# Side-chain replacements in an antibody Fv against a cupin domain

The target is a cupin type-2 domain-containing protein.

Target sequence: MKTYMETSFGSLEPLLEHEGKLVAELATFHKEGRSHTHDDWEICYVIKGEGIIISGENKHGVKEGSVVLIPPKTGHWMIQSGDKELKILLVYSKNR

Starting Fv, numbered sequentially along each chain: VH: QVQLVESGGGLVKPGGSLRLSCVSSGFTFRLYDISWVRQAPGGGLEWVANIERYHRSEYYVDSVKGRFTSSRDNTKNSLFLQLNSLRAEDTGIYYCTRDEDEDTNWGQGTLVTVSS VL: DVVLTQSPLSLPVILGQPASISCRSSQSSHDIGGNRHLNWFQQRPGQSPRRLIYKADIRASGVPERFSGSGSGTDFTLEISRVEAEDVGIYYCMQDGGDDPTFGQGTKVEIK

All structures and binding outcomes here are computed predictions, and none comes from an assay.

## Design 1

Replacing heavy Arg30 with Lys (CDR-H1), heavy Arg56 with Tyr (CDR-H2) and light His37 with Ser (CDR-L1) leaves predicted affinity about the same. The starting Fv cannot be placed reliably on the target. In the variant, heavy Lys30 forms a salt bridge with target Glu17, heavy Tyr56 grazes target Leu22, Asp40 and Tyr92, and light Ser37 has no lasting partner. These contacts bring no clear gain, so the starting Fv remains the working design.

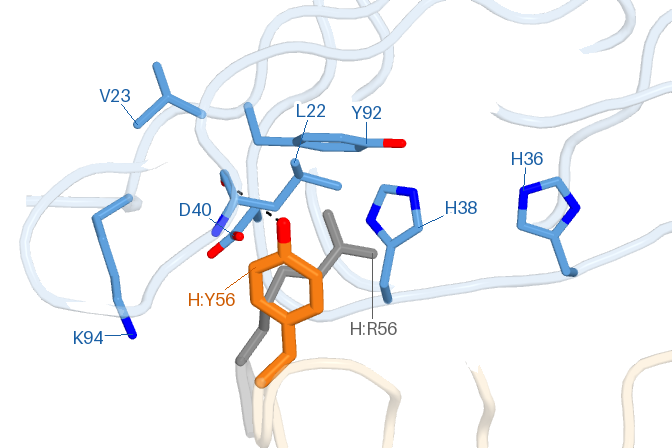
Heavy Arg56 to Tyr, with the old side chain gray, the new one orange and target residues, including Leu22, Asp40 and Tyr92, blue. These views use one predicted model apiece and draw its polar contacts as dashes; some don't hold up in repeat predictions, and the text doesn't count them.

## Design 2

Heavy Phe27 to Asn (CDR-H1), heavy Glu52 to Trp (CDR-H2) and light Asn35 to Ala (CDR-L1) are together predicted to weaken binding. Neither this variant nor the working design has a dependable pose, so contacts cannot explain the loss. The replacements are dropped.

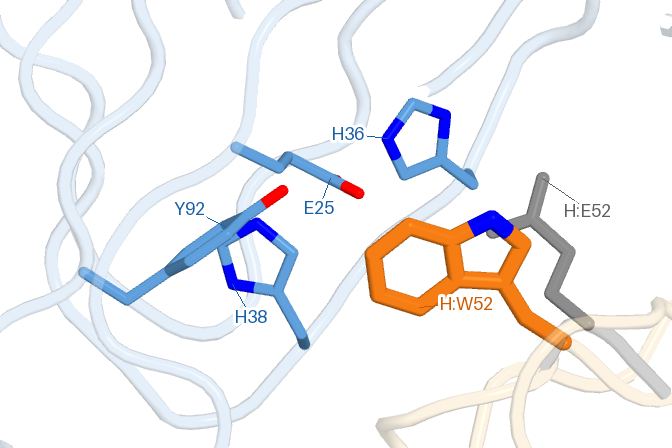
Heavy Glu52 to Trp beside target Glu25, His36, His38 and Tyr92, with the old binder laid onto the new pose.

## Design 3

With heavy Arg53 to Leu and Ser57 to Ala (both CDR-H2) and light Asn35 to Ile (CDR-L1), predicted affinity is lower. All three trade polar side chains for nonpolar ones, but the placement stays too uncertain to identify a cause. The working design is unchanged.

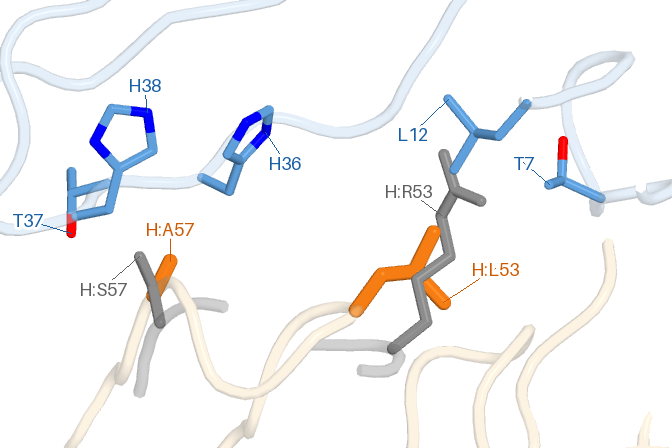
Heavy Arg53 to Leu and Ser57 to Ala near target Thr7, Leu12 and His38, with the old binder superposed on the new pose.

## Design 4

Heavy Glu102 to Leu, in CDR-H3, is predicted to strengthen binding greatly. The Fv now adopts a well-defined pose, with Leu102 resting against Glu6 and Thr7 in the target's N-terminal loop. A glutamate here would probably be repelled by target Glu6 and be costly to bury, whereas leucine can cover the nonpolar parts of both residues. This variant becomes the working design.

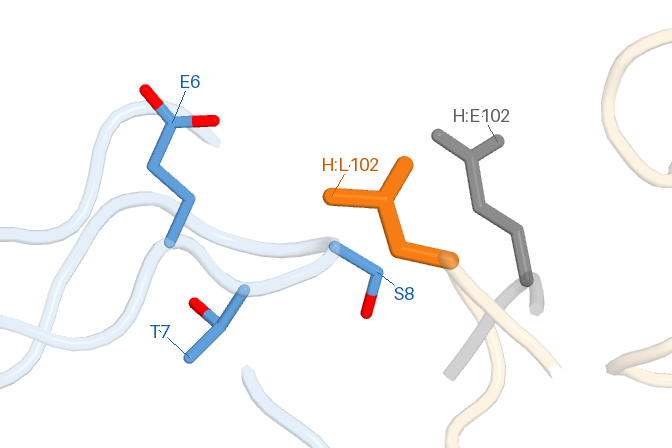
Heavy Glu102 to Leu beside target Glu6, Thr7 and Ser8, with the old binder laid onto the new pose.

## Design 5

Heavy Gly26 to Ser, in CDR-H1, is expected to reduce affinity sharply. Gly26 only brushes target Met1, yet the defined pose disappears with serine. So faint a contact does not explain the loss. Glycine may instead permit a backbone turn that serine strains, and the working design keeps it.

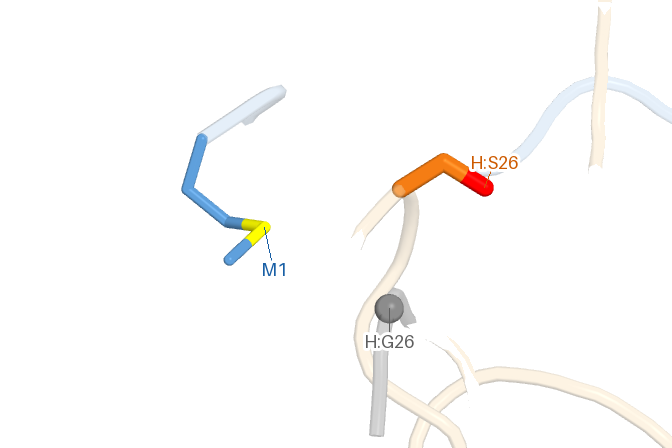
Heavy Gly26 to Ser beside target Met1.

## Design 6

After heavy Leu31 to Ile (CDR-H1), heavy Arg53 to His (CDR-H2) and light Gly34 to Asn (CDR-L1), the modelled interface deteriorates severely. In the working design, heavy Leu31 lies against target Thr3, Tyr4 and Pro14, heavy Arg53 forms a salt bridge with target Glu25, and light Gly34 has no persistent contact. The variant cannot be positioned reliably and is discarded. Histidine, shorter and mostly neutral, probably cannot maintain the bridge, although its effect is not isolated.

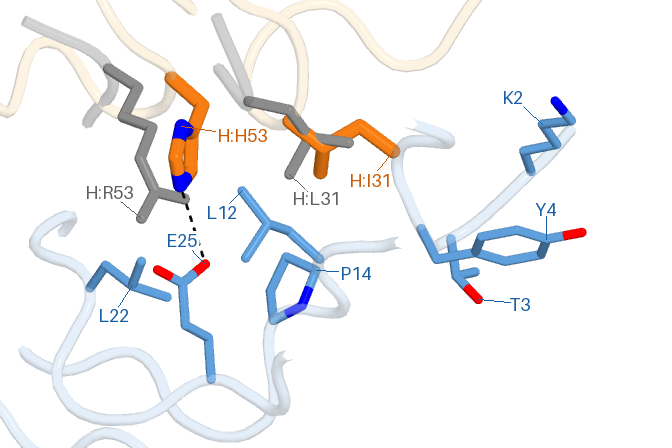
Heavy Leu31 to Ile and Arg53 to His among target residues including Thr3, Tyr4, Pro14 and Glu25.

## Design 7

Heavy Tyr54 to Lys (CDR-H2) combined with light Tyr54 to Pro (framework) is predicted to be harmful. Heavy Tyr54 hydrogen-bonds to target Glu17 and leans on both Glu17 and Leu22. Lysine instead lies along target Leu22 and Tyr92, with a backbone-to-backbone hydrogen bond to Leu22. The light-chain replacement removes a faint contact with target Ser8. Either losing the Glu17 interaction or distorting the framework with proline could be responsible, and both tyrosines stay.

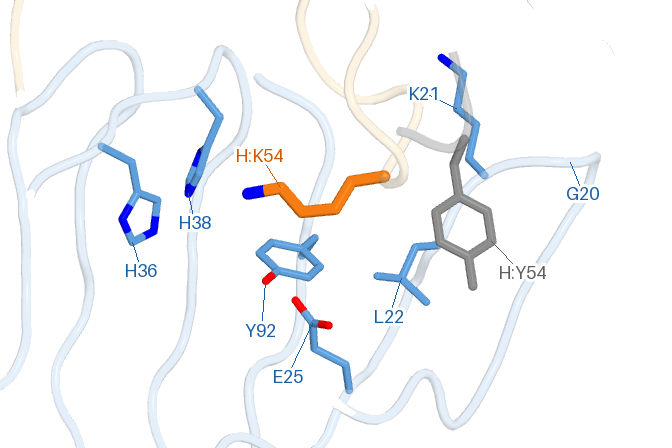
Heavy Tyr54 to Lys near target Lys21, Leu22 and Tyr92.

## Design 8

Heavy Arg30 to Trp (CDR-H1), with heavy Glu52 to Asn and Tyr59 to Lys (both CDR-H2), gives much lower predicted affinity. Beforehand, heavy Arg30 forms a salt bridge with target Glu17, heavy Glu52 skims target Thr37 and His38, and heavy Tyr59 just reaches that histidine. Afterwards, no dependable pose remains. Tryptophan cannot supply the charge pair, which is a plausible cause, though the other replacements may contribute. None is kept.

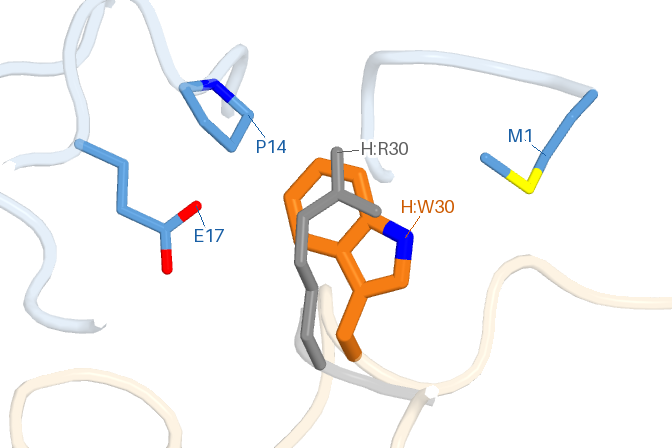
Heavy Arg30 to Trp with target Met1, Pro14 and Glu17.

## Design 9

Heavy Phe27 to His (CDR-H1) and heavy Arg53 to His (CDR-H2) are predicted to weaken binding greatly. Phe27 has only a marginal contact with target Met1, while Arg53 pairs with target Glu25. The variant loses its defined placement and is set aside. Design 6 shares both His53 and this outcome, which suggests that the salt bridge matters, although Phe27 may also support its own loop.

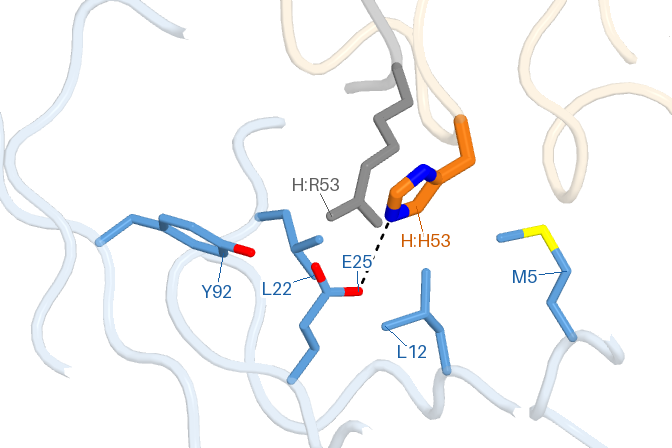
Heavy Arg53 to His near target Leu12, Leu22, Glu25 and Tyr92.

## Design 10

Heavy Leu31 to Ile (CDR-H1) with heavy Leu102 to Met (CDR-H3) is predicted to be roughly harmless, without a clear gain. Where Leu31 fits against target Thr3, Tyr4 and Pro14, isoleucine loosely touches Lys2 through Met5 and Pro14. Methionine keeps the packing against target Glu6 but not Thr7, and light Asp31 comes close to the similarly charged target Glu32. Tolerance of these conservative replacements makes Ile31 a less likely cause of the loss in design 6. The working design retains both leucines.

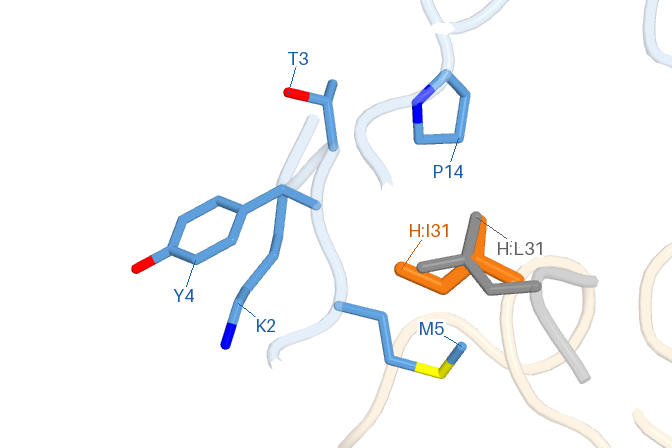
Heavy Leu31 to Ile beside target Lys2 through Met5 and Pro14.

## Design 11

With light Ile32 to Asp and light His37 to Tyr, both in CDR-L1, the modelled interface improves. Ile32 grazes target Trp77, whereas aspartate makes no lasting contact. Tyr37, like the histidine before it, lies against target Arg34. Its larger, electron-rich ring may suit the arginine's positive charge better, and aspartate may suit a largely exposed position, but the contributions cannot be separated. Both enter the working design.

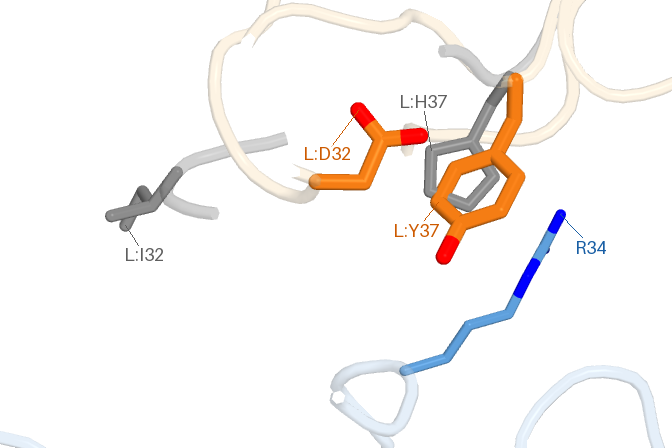
Light His37 to Tyr and Ile32 to Asp with target Arg34, the old binder being superposed on the new pose.

## Design 12

Heavy Ile34 to Met (CDR-H1), heavy Asp103 to Tyr (CDR-H3) and light Asp99 to Pro (CDR-L3) are together expected to enhance affinity. None of the old residues holds a consistent contact with the target. Among the new ones only heavy Tyr103 does, lying against target Glu6 and hydrogen-bonding to its backbone. Exchanging a negative charge for an aromatic side chain beside this glutamate is a plausible source of the gain, though the other two may help shape their loops. All three are carried forward.

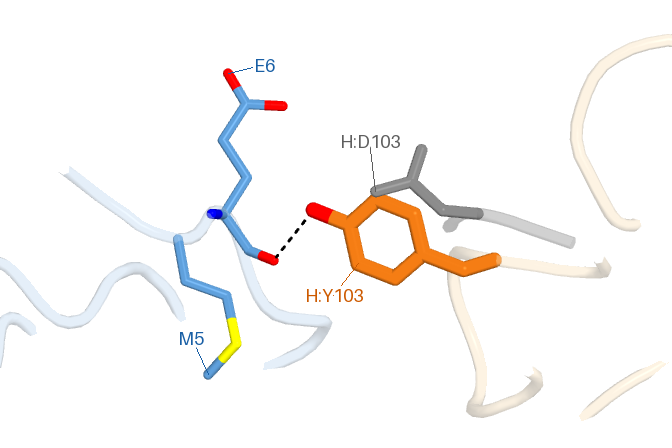
Heavy Asp103 to Tyr beside target Met5 and Glu6.

## Design 13

Heavy Leu31 to Phe (CDR-H1), with light Gly33 to Ser and Asn35 to Lys (both CDR-L1), is predicted to be very harmful. Phenylalanine keeps leucine's packing against target Pro14 but not against Thr3 or Tyr4. Light position 33 remains without a stable partner, and light position 35 loses a slight contact with target Glu32.

Elsewhere, heavy Thr28 and Tyr103 lose their hydrogen bonds to the backbones of target Lys2 and Glu6, respectively. Heavy Leu102 no longer rests on target Ser8, although heavy Asp101 gains a hydrogen bond to that serine's backbone. The bulkier ring may displace the target's N-terminal loop, but the light-chain replacements could also matter. The variant is dropped.

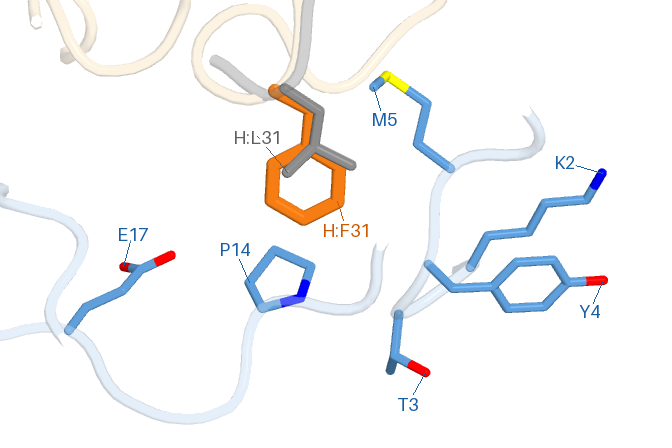
Heavy Leu31 to Phe near target Lys2, Thr3, Tyr4 and Pro14.

## Design 14

After heavy Arg56 to Ser (CDR-H2), heavy Thr104 to Ser (CDR-H3) and light Pro101 to Trp (CDR-L3), predicted affinity is lower. Heavy Arg56 hydrogen-bonds to target His38 and stretches across His38 and Tyr92, while the short serine merely brushes target Asp39. The other two positions have no consistent target contact before or after.

Heavy Glu100 gains packing against target Thr7 and a hydrogen bond to the Ser8 backbone, but heavy Asp101 loses its packing against Ser8, and heavy Tyr103 its bond to the target Glu6 backbone. Both the arginine's lost reach and a shifted CDR-H3 may contribute. The working design stands.

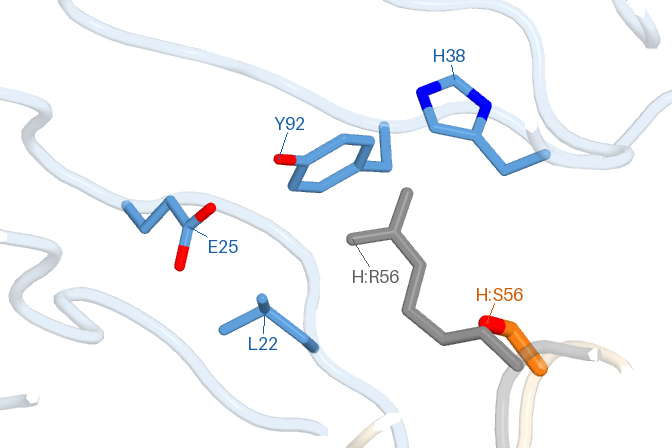
Heavy Arg56 to Ser with target Leu22, Glu25, His38 and Tyr92.

## Design 15

Heavy Leu31 to Phe (CDR-H1) paired with light Ala60 to Asp (CDR-L2) is expected to reduce affinity. This time phenylalanine preserves the packing against target Thr3, Tyr4 and Pro14, and light position 60 has no lasting contact in either form. However, heavy Tyr103 again loses its hydrogen bond to the target Glu6 backbone. Both Phe31 variants share this loss, suggesting that extra bulk disturbs the neighbouring fit, although neither tests it alone. The replacements are not kept.

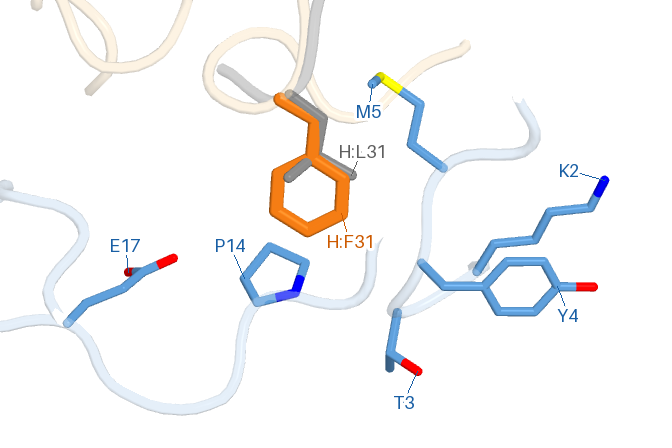
Heavy Leu31 to Phe beside target Thr3, Tyr4, Met5 and Pro14.

## The final design and what the target favors

Design 12 is the best overall, with a confidently modelled interface and far higher predicted affinity than the starting Fv. It carries heavy Met34, Leu102 and Tyr103, and light Asp32, Tyr37 and Pro99.

Final sequence: VH: QVQLVESGGGLVKPGGSLRLSCVSSGFTFRLYDMSWVRQAPGGGLEWVANIERYHRSEYYVDSVKGRFTSSRDNTKNSLFLQLNSLRAEDTGIYYCTRDEDLYTNWGQGTLVTVSS VL: DVVLTQSPLSLPVILGQPASISCRSSQSSHDDGGNRYLNWFQQRPGQSPRRLIYKADIRASGVPERFSGSGSGTDFTLEISRVEAEDVGIYYCMQDGGPDPTFGQGTKVEIK

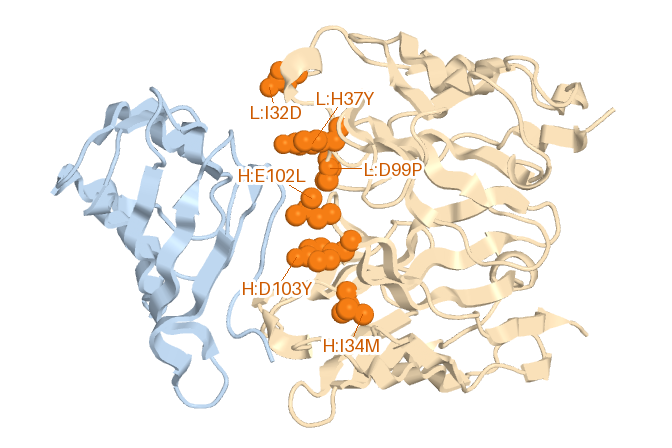
The whole final complex, with the target pale blue, the binder pale orange and side chains that differ from the start as orange spheres.

The predictions favor nonpolar packing and backbone hydrogen bonds along the target's N-terminal loop. Heavy Leu102, the only replacement shown to help on its own, covers target Glu6 through Ser8, with heavy Tyr103 bonding to the Glu6 backbone. Heavy Thr28 bonds to the backbone of target Lys2, heavy Tyr32 meets target Met5, and heavy position 31 suits a medium-sized aliphatic side chain against target Thr3, Tyr4 and Pro14.

Around this loop, they favor complementary charges flanked by aromatic rings. Heavy Arg30 and Arg53 pair with target Glu17 and Glu25, respectively, heavy Tyr54 engages target Glu17 and Leu22, and heavy Arg56 reaches target His38 and Tyr92. Target Arg34 takes salt bridges from heavy Glu100, heavy Asp101 and light Asp96, with light Tyr37 alongside.

The predictions most directly disfavor glutamate at heavy 102 and serine in place of heavy Gly26. Combined replacements also argue, less certainly, against aspartate at heavy 103, phenylalanine at heavy 31, proline at light 54, losing heavy Tyr54, and exchanging the interface arginines for neutral side chains.